Researcher: The target is bacterial small ribosomal subunit protein uS8: MTTDPIADMLTQIRNAIAVKKSEISLRHSMLKENLANVFEHEGWIKKVEATGDGTQKMLRLELRYSPNGSPSITGIKRVSKPGQRIYARVSEIPKLRVGIGATIISTSRGLMTDKQARQAKVGGEVICQIW

The starting nanobody is: QVQLQESGGGLVQAGGSLRLSCAAAGRTIRIYYMGWFRQAPGKEREFVGTMDWDDGSTYYADSVKGRFIISRDNAKNTVYLQMNSLKPEDTAVYYCAALARETSSNYLSAYWGQGTQVTVSS

Backbone model:
């Protein structure tokens, strides 16, 4: 039984990139789909597609590689966990750029990047960082 | 309150080396990333490099890759920047930065040091 489905998703992506898979398939959930849509929109993955229905519904992610074989995703880090939720206040959002890449934040207006959250002037739960 | 303090800056000839250090002091913190930025006169602050505090992975700007090495002392919450083969273009105020939280808080914050001057003479 999985206690952190998002951490499992991020681990599956990381493992797939390490062996250069073109895609992965996950059990579907709206939270996973919403996160994958952000990754797709931002160019971290090539495509996200829900397939099947009912208890067989899956989420298919096409991974993105450059022509020289380098993955678009270099790394992913889970920040907030079910046992300890981590947040960022609106005032701290611009300062999150001490790392590289993007920070994904769950806000009252949905999942978004730190750049989008800054523009929308919202804070929220820090889900993960991707670079 | 968490404070970052840089040390090790100074004047050095081109081709020389310097080692900067930065310690996090104050309340007990959980560090996610700790690293370095710099700002030359008349320029915007730019990324130099950072370390993922969980697994020790390092990431560098292209301009310093191969010349600068980030390391740490985990027990002292200290990050180091070994700067080799220094060029006049490396002249800047170097800032330590950390993405962290106080262990008593669920809120992530960015912390910055006051900066230390590095001057590379030709």
């Amino acid at each position: 039984m999985t206690t952190d489905p998002i951490a499992d998703m991020l681990t599956q992506i990381r493992n797939a990139i390490a062996v250069k898979k073109s895609e992965i398939s996950l059990r579907h959930s709206m939270l996973k789909e919403n996160l994958a849509n952000v990754f797709e929109h931002e160019g971290w993955i090539k495509k996200v597609e829900a397939t099947g229905d009912g208890t067989q519904k899956m989420l298919r992610l096409e991974l993105r590689y450059s022509p020289n074989g380098s993955p678009s995703i270099t790394g992913i880090k889970r920040v907030s966990k079910p046992g300890q939720r981590i947040y960022a206040r609106v005032s701290e959002i611009p300062k999150l750029r001490v790392g590289i890449g993007a920070t994904i934040i769950s806000t009252s207006r949905g999942l978004m990047t730190d750049k989008q959250a800054r523009q929308a002037k919202v804070g929220g739960e820090v889900i993960c960082q991707i670079w | 309150q968490v404070q970052l303090q840089e040390s090790g800056g100074g004047l050095v000839q081109a081709g020389g080396s310097l080692r900067l250090s930065c310690a996090a002091a104050g309340r007990t913190i959980r560090i996610y990333y700790m690293g370095w930025f710099r700002q030359a006169p008349g320029k915007e602050r730019e990324f130099v490099g950072t370390m993922d505090w969980d697994d020790g992975s390092t990431y560098y700007a292209d301009s310093v890759k191969g010349r600068f090495i980030i390391s740490r002392d985990n027990a002292k919450n200290t990050v180091y920047l070994q700067m080799n083969s220094l060029k006049p273009e490396d002249t800047a105020v170097y800032y330590c930065a950390a993405l962290a939280r106080e262990t008593s808080s669920n809120y992530l914050s960015a912390y910055w040091g006051q900066g230390t001057q590095v001057t590379v003479s030709s």

Modeller: All structures and binding effects here are predictions, so experiments might show otherwise.

Researcher: Numbering sequentially along each chain, what do the binder substitutions Tyr33 to Phe in CDR1 and Asp54 to Glu in CDR2 do?

Modeller: Predicted affinity rises, and this variant becomes the parent sequence. Without the hydroxyl, the ring leaves target Lys77 but stays against Gln129 and Trp131. The longer Glu54 keeps the salt bridge to target Lys77. Neither substitution can be credited alone.

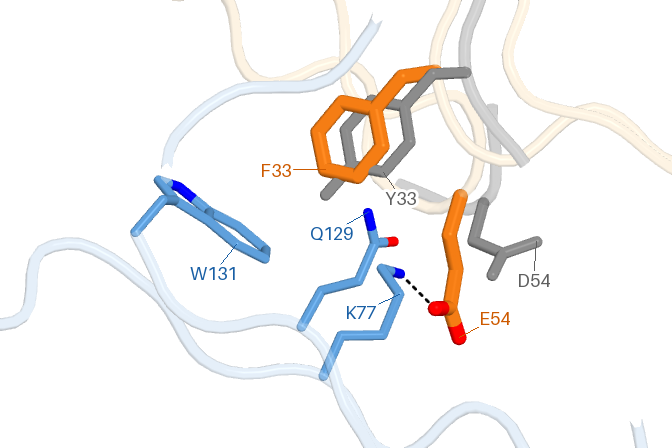
Tyr33 to Phe and Asp54 to Glu, with old side chains gray, new ones orange, and target Lys77, Gln129 and Trp131 blue. Here and below, any dashes link polar atoms that lie close in one sampled model; the text counts only contacts that most of the models share.

Researcher: What about Ala97 to Leu and Asn106 to Asp, both in CDR3?

Modeller: The pair comes out behind in the prediction. Asp106 gains a hydrogen bond to target Gln84, and Leu97 still meets target Val98, but binder Ala110 and Trp112 lose that valine. The larger leucine may crowd them out.

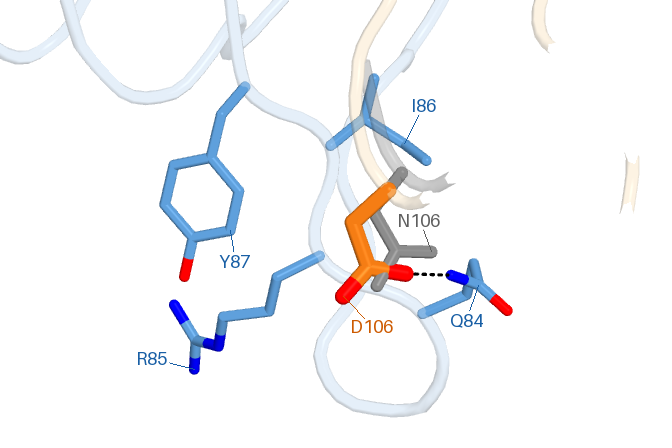
Asn106 to Asp near target Gln84 and Tyr87.

Researcher: And Arg101 to Leu with Tyr107 to Arg, also in CDR3?

Modeller: The modelled interaction gets much weaker. Leu101 still touches target Ile86 but cannot make arginine's hydrogen bond to Gln84. Arg107 gives up packing against target Tyr87 and Ala88 and brings a positive charge beside Arg89, which probably repels it.

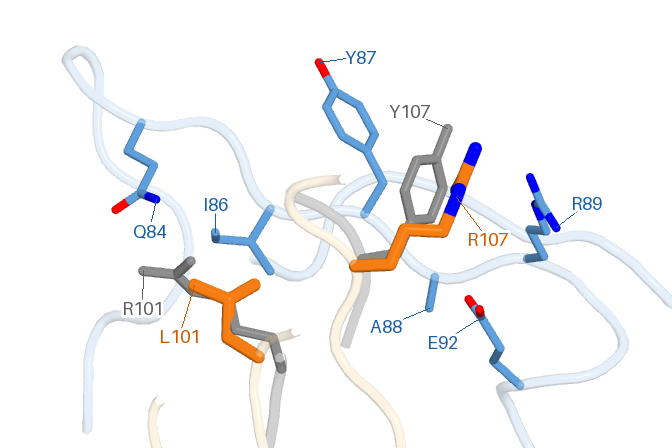
Arg101 to Leu and Tyr107 to Arg beside target Gln84, Ile86, Tyr87 and Arg89.

Researcher: How does Asp52 to Glu in CDR2 fare?

Modeller: It is predicted to be beneficial and joins the parent sequence. The salt bridge with target Lys77 persists in this variant, and the side chain now reaches target Trp131. The extra methylene seems to add packing without sacrificing charge.

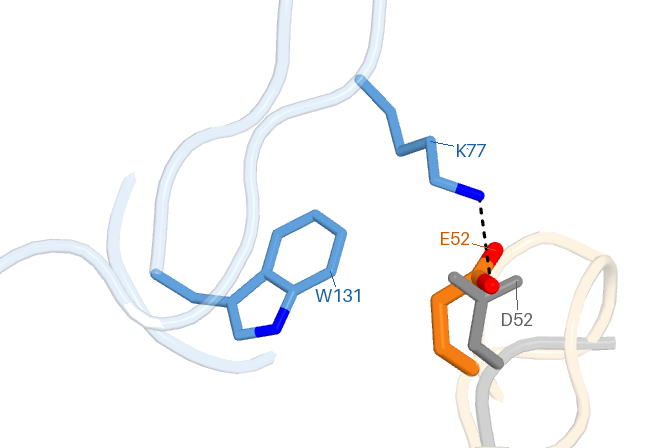
Asp52 to Glu with target Lys77 and Trp131.

Researcher: What follows from Phe33 to Glu in CDR1 and Tyr107 to Pro in CDR3?

Modeller: This variant is far less likely to bind, by the model, which cannot place it reliably. Phe33 normally lies against target Gly99, Ile100 and Trp131, a nonpolar patch probably ill suited to a carboxylate. Proline removes another aromatic ring and may distort CDR3.

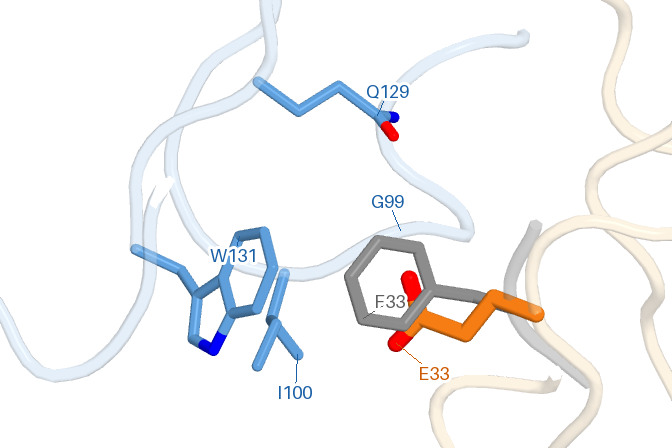
Phe33 to Glu, laid onto the parent's pose, near target Gly99, Ile100 and Trp131.

Researcher: What about Leu99 to Asp and Ser109 to Arg in CDR3?

Modeller: Predicted affinity falls. Arg109 forms a salt bridge with target Glu92, and Asp99 hydrogen-bonds to target Gln129 and the Lys95 backbone. These polar gains apparently fail to repay the loss of leucine's hydrophobic contacts with target Leu96 and Val98.

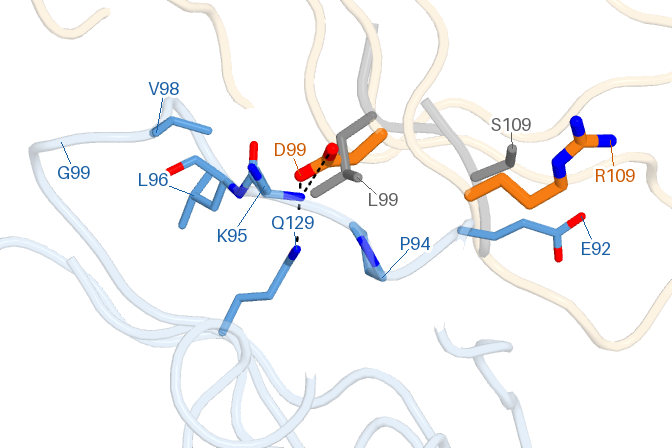
Leu99 to Asp and Ser109 to Arg among target Glu92, Lys95, Leu96, Val98 and Gln129.

Researcher: And Ser57 to Arg in CDR2 with Ser109 to Thr in CDR3?

Modeller: The modelled interaction gets stronger, and both enter the parent sequence. Ser57 has no lasting contact, whereas the long arginine hydrogen-bonds to the backbone of target Thr74. Thr109 retains serine's hydrogen bond to target Glu92 and, with an extra methyl group, also packs against it. Either or both could account for the gain.

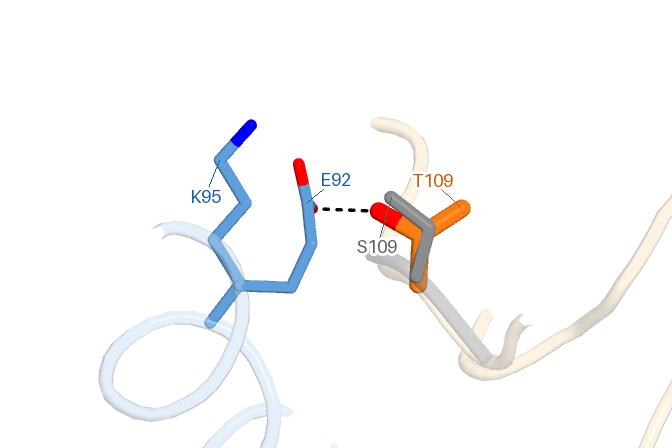
Ser109 to Thr near target Glu92 and Lys95.

Researcher: What happens with Tyr59 to Trp in CDR2 and Tyr107 to Leu in CDR3?

Modeller: Together they are predicted to be strongly deleterious. Trp59 still rests on target Ile100 and Trp131 but loses tyrosine's hydrogen bond to the latter. Leu107 keeps contact with target Tyr87 and Arg89, though perhaps less snugly than a flat ring. Binder Asn106 also loses its hydrogen bond to target Gln84.

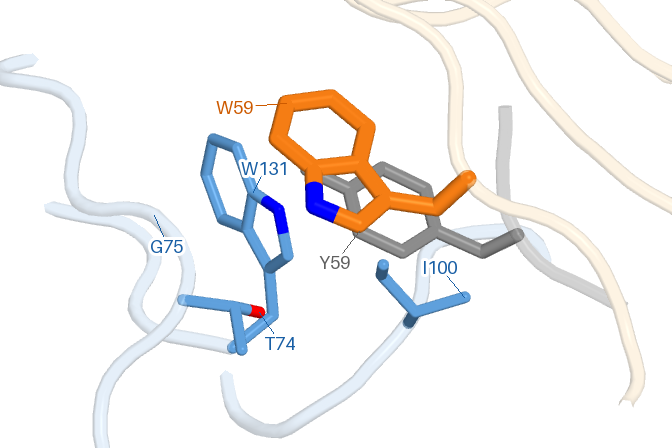
Tyr59 to Trp beside target Thr74, Ile100 and Trp131.

Researcher: Suppose Tyr107 to Leu comes with its CDR3 neighbor, Leu108 to Tyr?

Modeller: Predicted affinity falls sharply. Neither new residue holds a stable contact. In the parent sequence, Leu108 nestles against target Leu96 and Val126 while its backbone hydrogen-bonds to that of target Tyr87. Tyrosine may be too bulky for that arrangement, though its effect is not isolated.

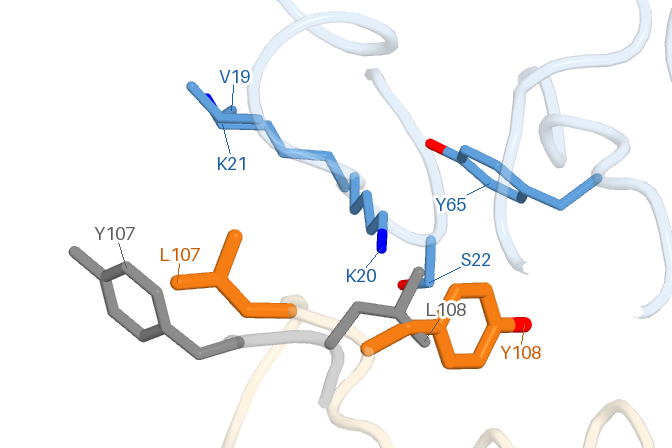
Tyr107 to Leu and Leu108 to Tyr, with the old binder laid onto the new pose, near target Val19, Lys20 and Tyr65.

Researcher: How about Thr50 to Ile in CDR2 and Leu99 to Ile in CDR3?

Modeller: That variant comes out far behind in the prediction. Residue 50 shifts from target Ile100 to Val98, while Ile99 keeps leucine's partners. Binder Phe33 loses target Gly99 and Ile100, and binder Arg57 loses its hydrogen bond, suggesting that altered side-chain shapes disturb the surrounding fit.

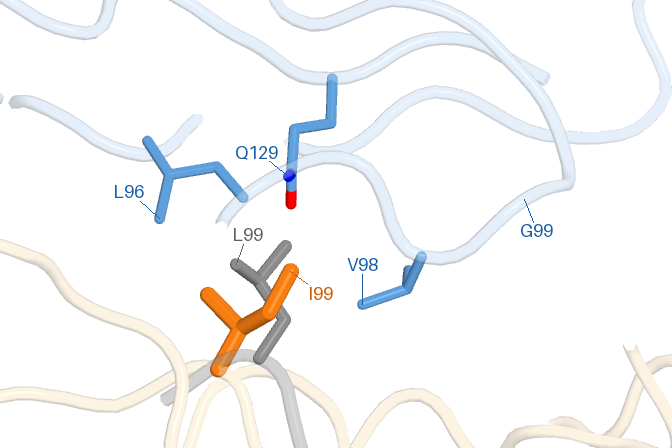
Leu99 to Ile with target Leu96 and Val98.

Researcher: What does Tyr107 to Phe in CDR3 do alone?

Modeller: It is predicted to be neutral, so the parent sequence keeps tyrosine. Either ring lies against target Tyr87 and Arg89, which implies that the hydroxyl contributes little.

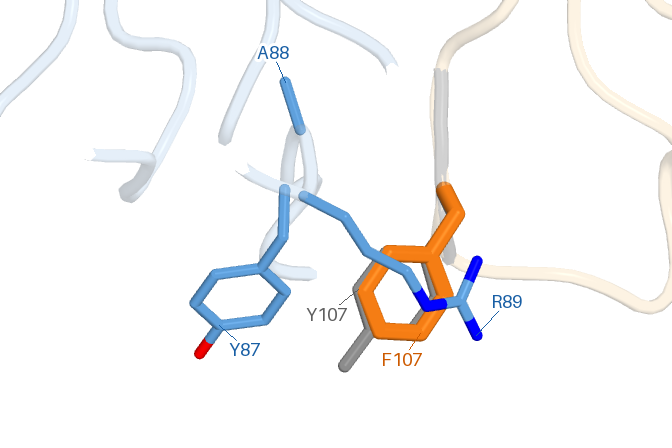
Tyr107 to Phe beside target Tyr87, Ala88 and Arg89.

Researcher: And Glu52 to Leu in CDR2?

Modeller: The modelled interaction gets much weaker. Leucine still touches target Trp131, but binder Thr50 loses target Ile100, and binder Arg57 loses target Thr74. Glu52 has no steady salt bridge in the current parent sequence, so its direct contacts don't explain the drop. Its charge may still complement target Lys77 or help position CDR2.

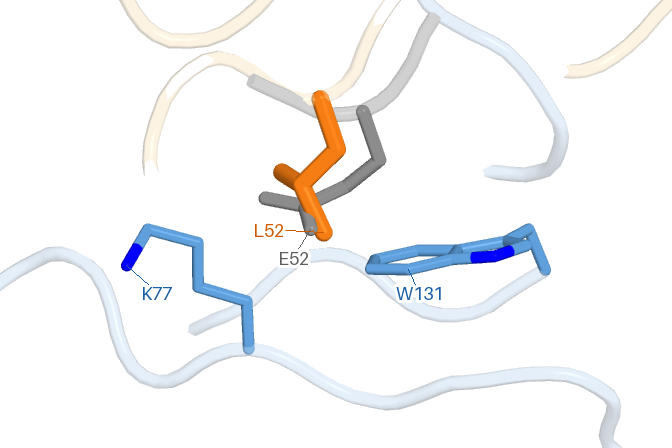
Glu52 to Leu near target Lys77 and Trp131.

Researcher: What about Leu99 to Ala with Tyr107 to Met in CDR3?

Modeller: By the model, binding becomes far less likely. Alanine appears too short to reach target Leu96 and Val98. Met107 contacts target Tyr87, Ala88 and Arg89, but a flexible chain may be a poor replacement for a ring.

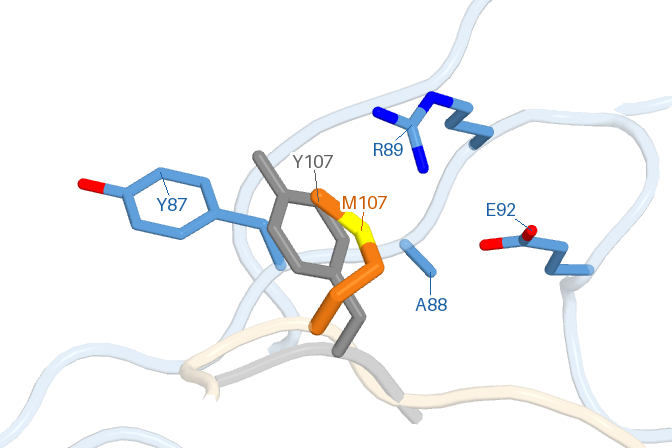
Tyr107 to Met with target Tyr87, Ala88 and Arg89.

Researcher: How do Ala97 to Pro and Leu99 to Lys in CDR3 fare?

Modeller: They are predicted to be highly deleterious, and the nanobody docks differently. Both positions leave target Val98: Pro97 meets target Ile100, while Lys99 reaches target Trp44 and the Glu42 backbone. A charge facing a hydrophobic patch and a constrained backbone could each disfavor the original pose.

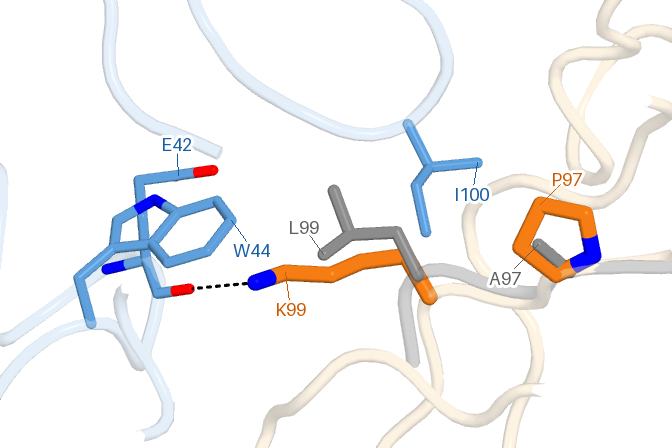
Ala97 to Pro and Leu99 to Lys, with the old binder laid onto the new pose, near target Glu42, Trp44 and Ile100.

Researcher: And Tyr32 to His in CDR1 with Ala110 to Ile in CDR3?

Modeller: Predicted affinity falls steeply. His32 stays against target Val79. Ile110 keeps target Lys95 but loses Val98, which also parts from binder Ala97, and binder Arg101 loses its hydrogen bond to target Gln84. The added bulk may displace CDR3, although histidine could share the blame.

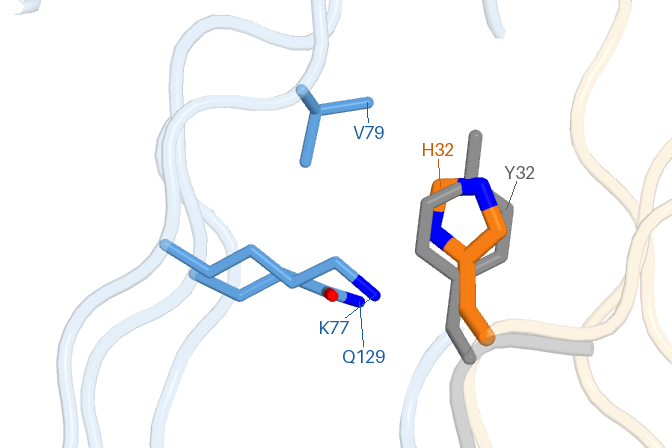
Tyr32 to His beside target Lys77, Val79 and Gln129.

Researcher: Which design is best overall?

Modeller: The one carrying Tyr33 to Phe, Asp52 to Glu, Asp54 to Glu, Ser57 to Arg and Ser109 to Thr. It comes out far ahead of the start in the prediction, with a confidently modelled interface.

Its sequence is: QVQLQESGGGLVQAGGSLRLSCAAAGRTIRIYFMGWFRQAPGKEREFVGTMEWEDGRTYYADSVKGRFIISRDNAKNTVYLQMNSLKPEDTAVYYCAALARETSSNYLTAYWGQGTQVTVSS

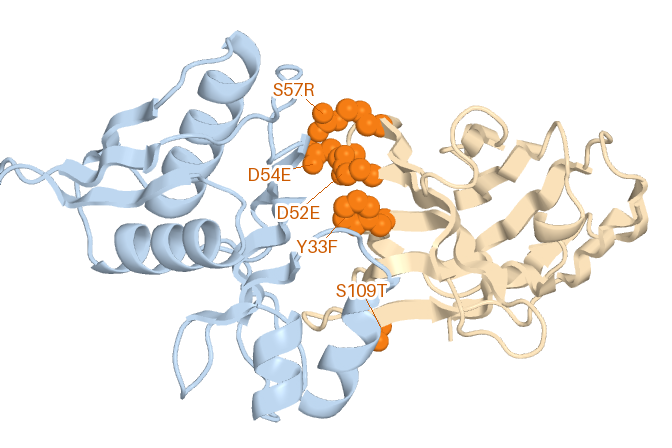
The final complex, with the target pale blue, the binder pale orange and side chains that differ from the start as orange spheres.

Researcher: What does this target want from a binder?

Modeller: The predictions favor a closely fitted, largely hydrophobic cover over target Leu96, Val98, Ile100 and Trp131. The binder supplies it through Phe33, Tyr59, Leu99 and Leu108, small alanines at 97 and 110, and framework Phe37, Phe47 and Trp112. At binder position 107, either Tyr or Phe suits target Tyr87 and Arg89.

Around this core, they favor binder glutamates at 52 and 54 near target Lys77, and hydrogen bonds from binder Arg57, Arg101 and Thr109 to target Thr74, Gln84 and Glu92, respectively. The backbones of binder Asn106 and Leu108 pair with target Tyr87.

They disfavor leucine at binder position 52 and variants with charge at 33 or 99, more bulk at 97, 108 or 110, or no aromatic ring at 107. Only the first of these cautions rests on a single substitution; the rest are inferred from pairs.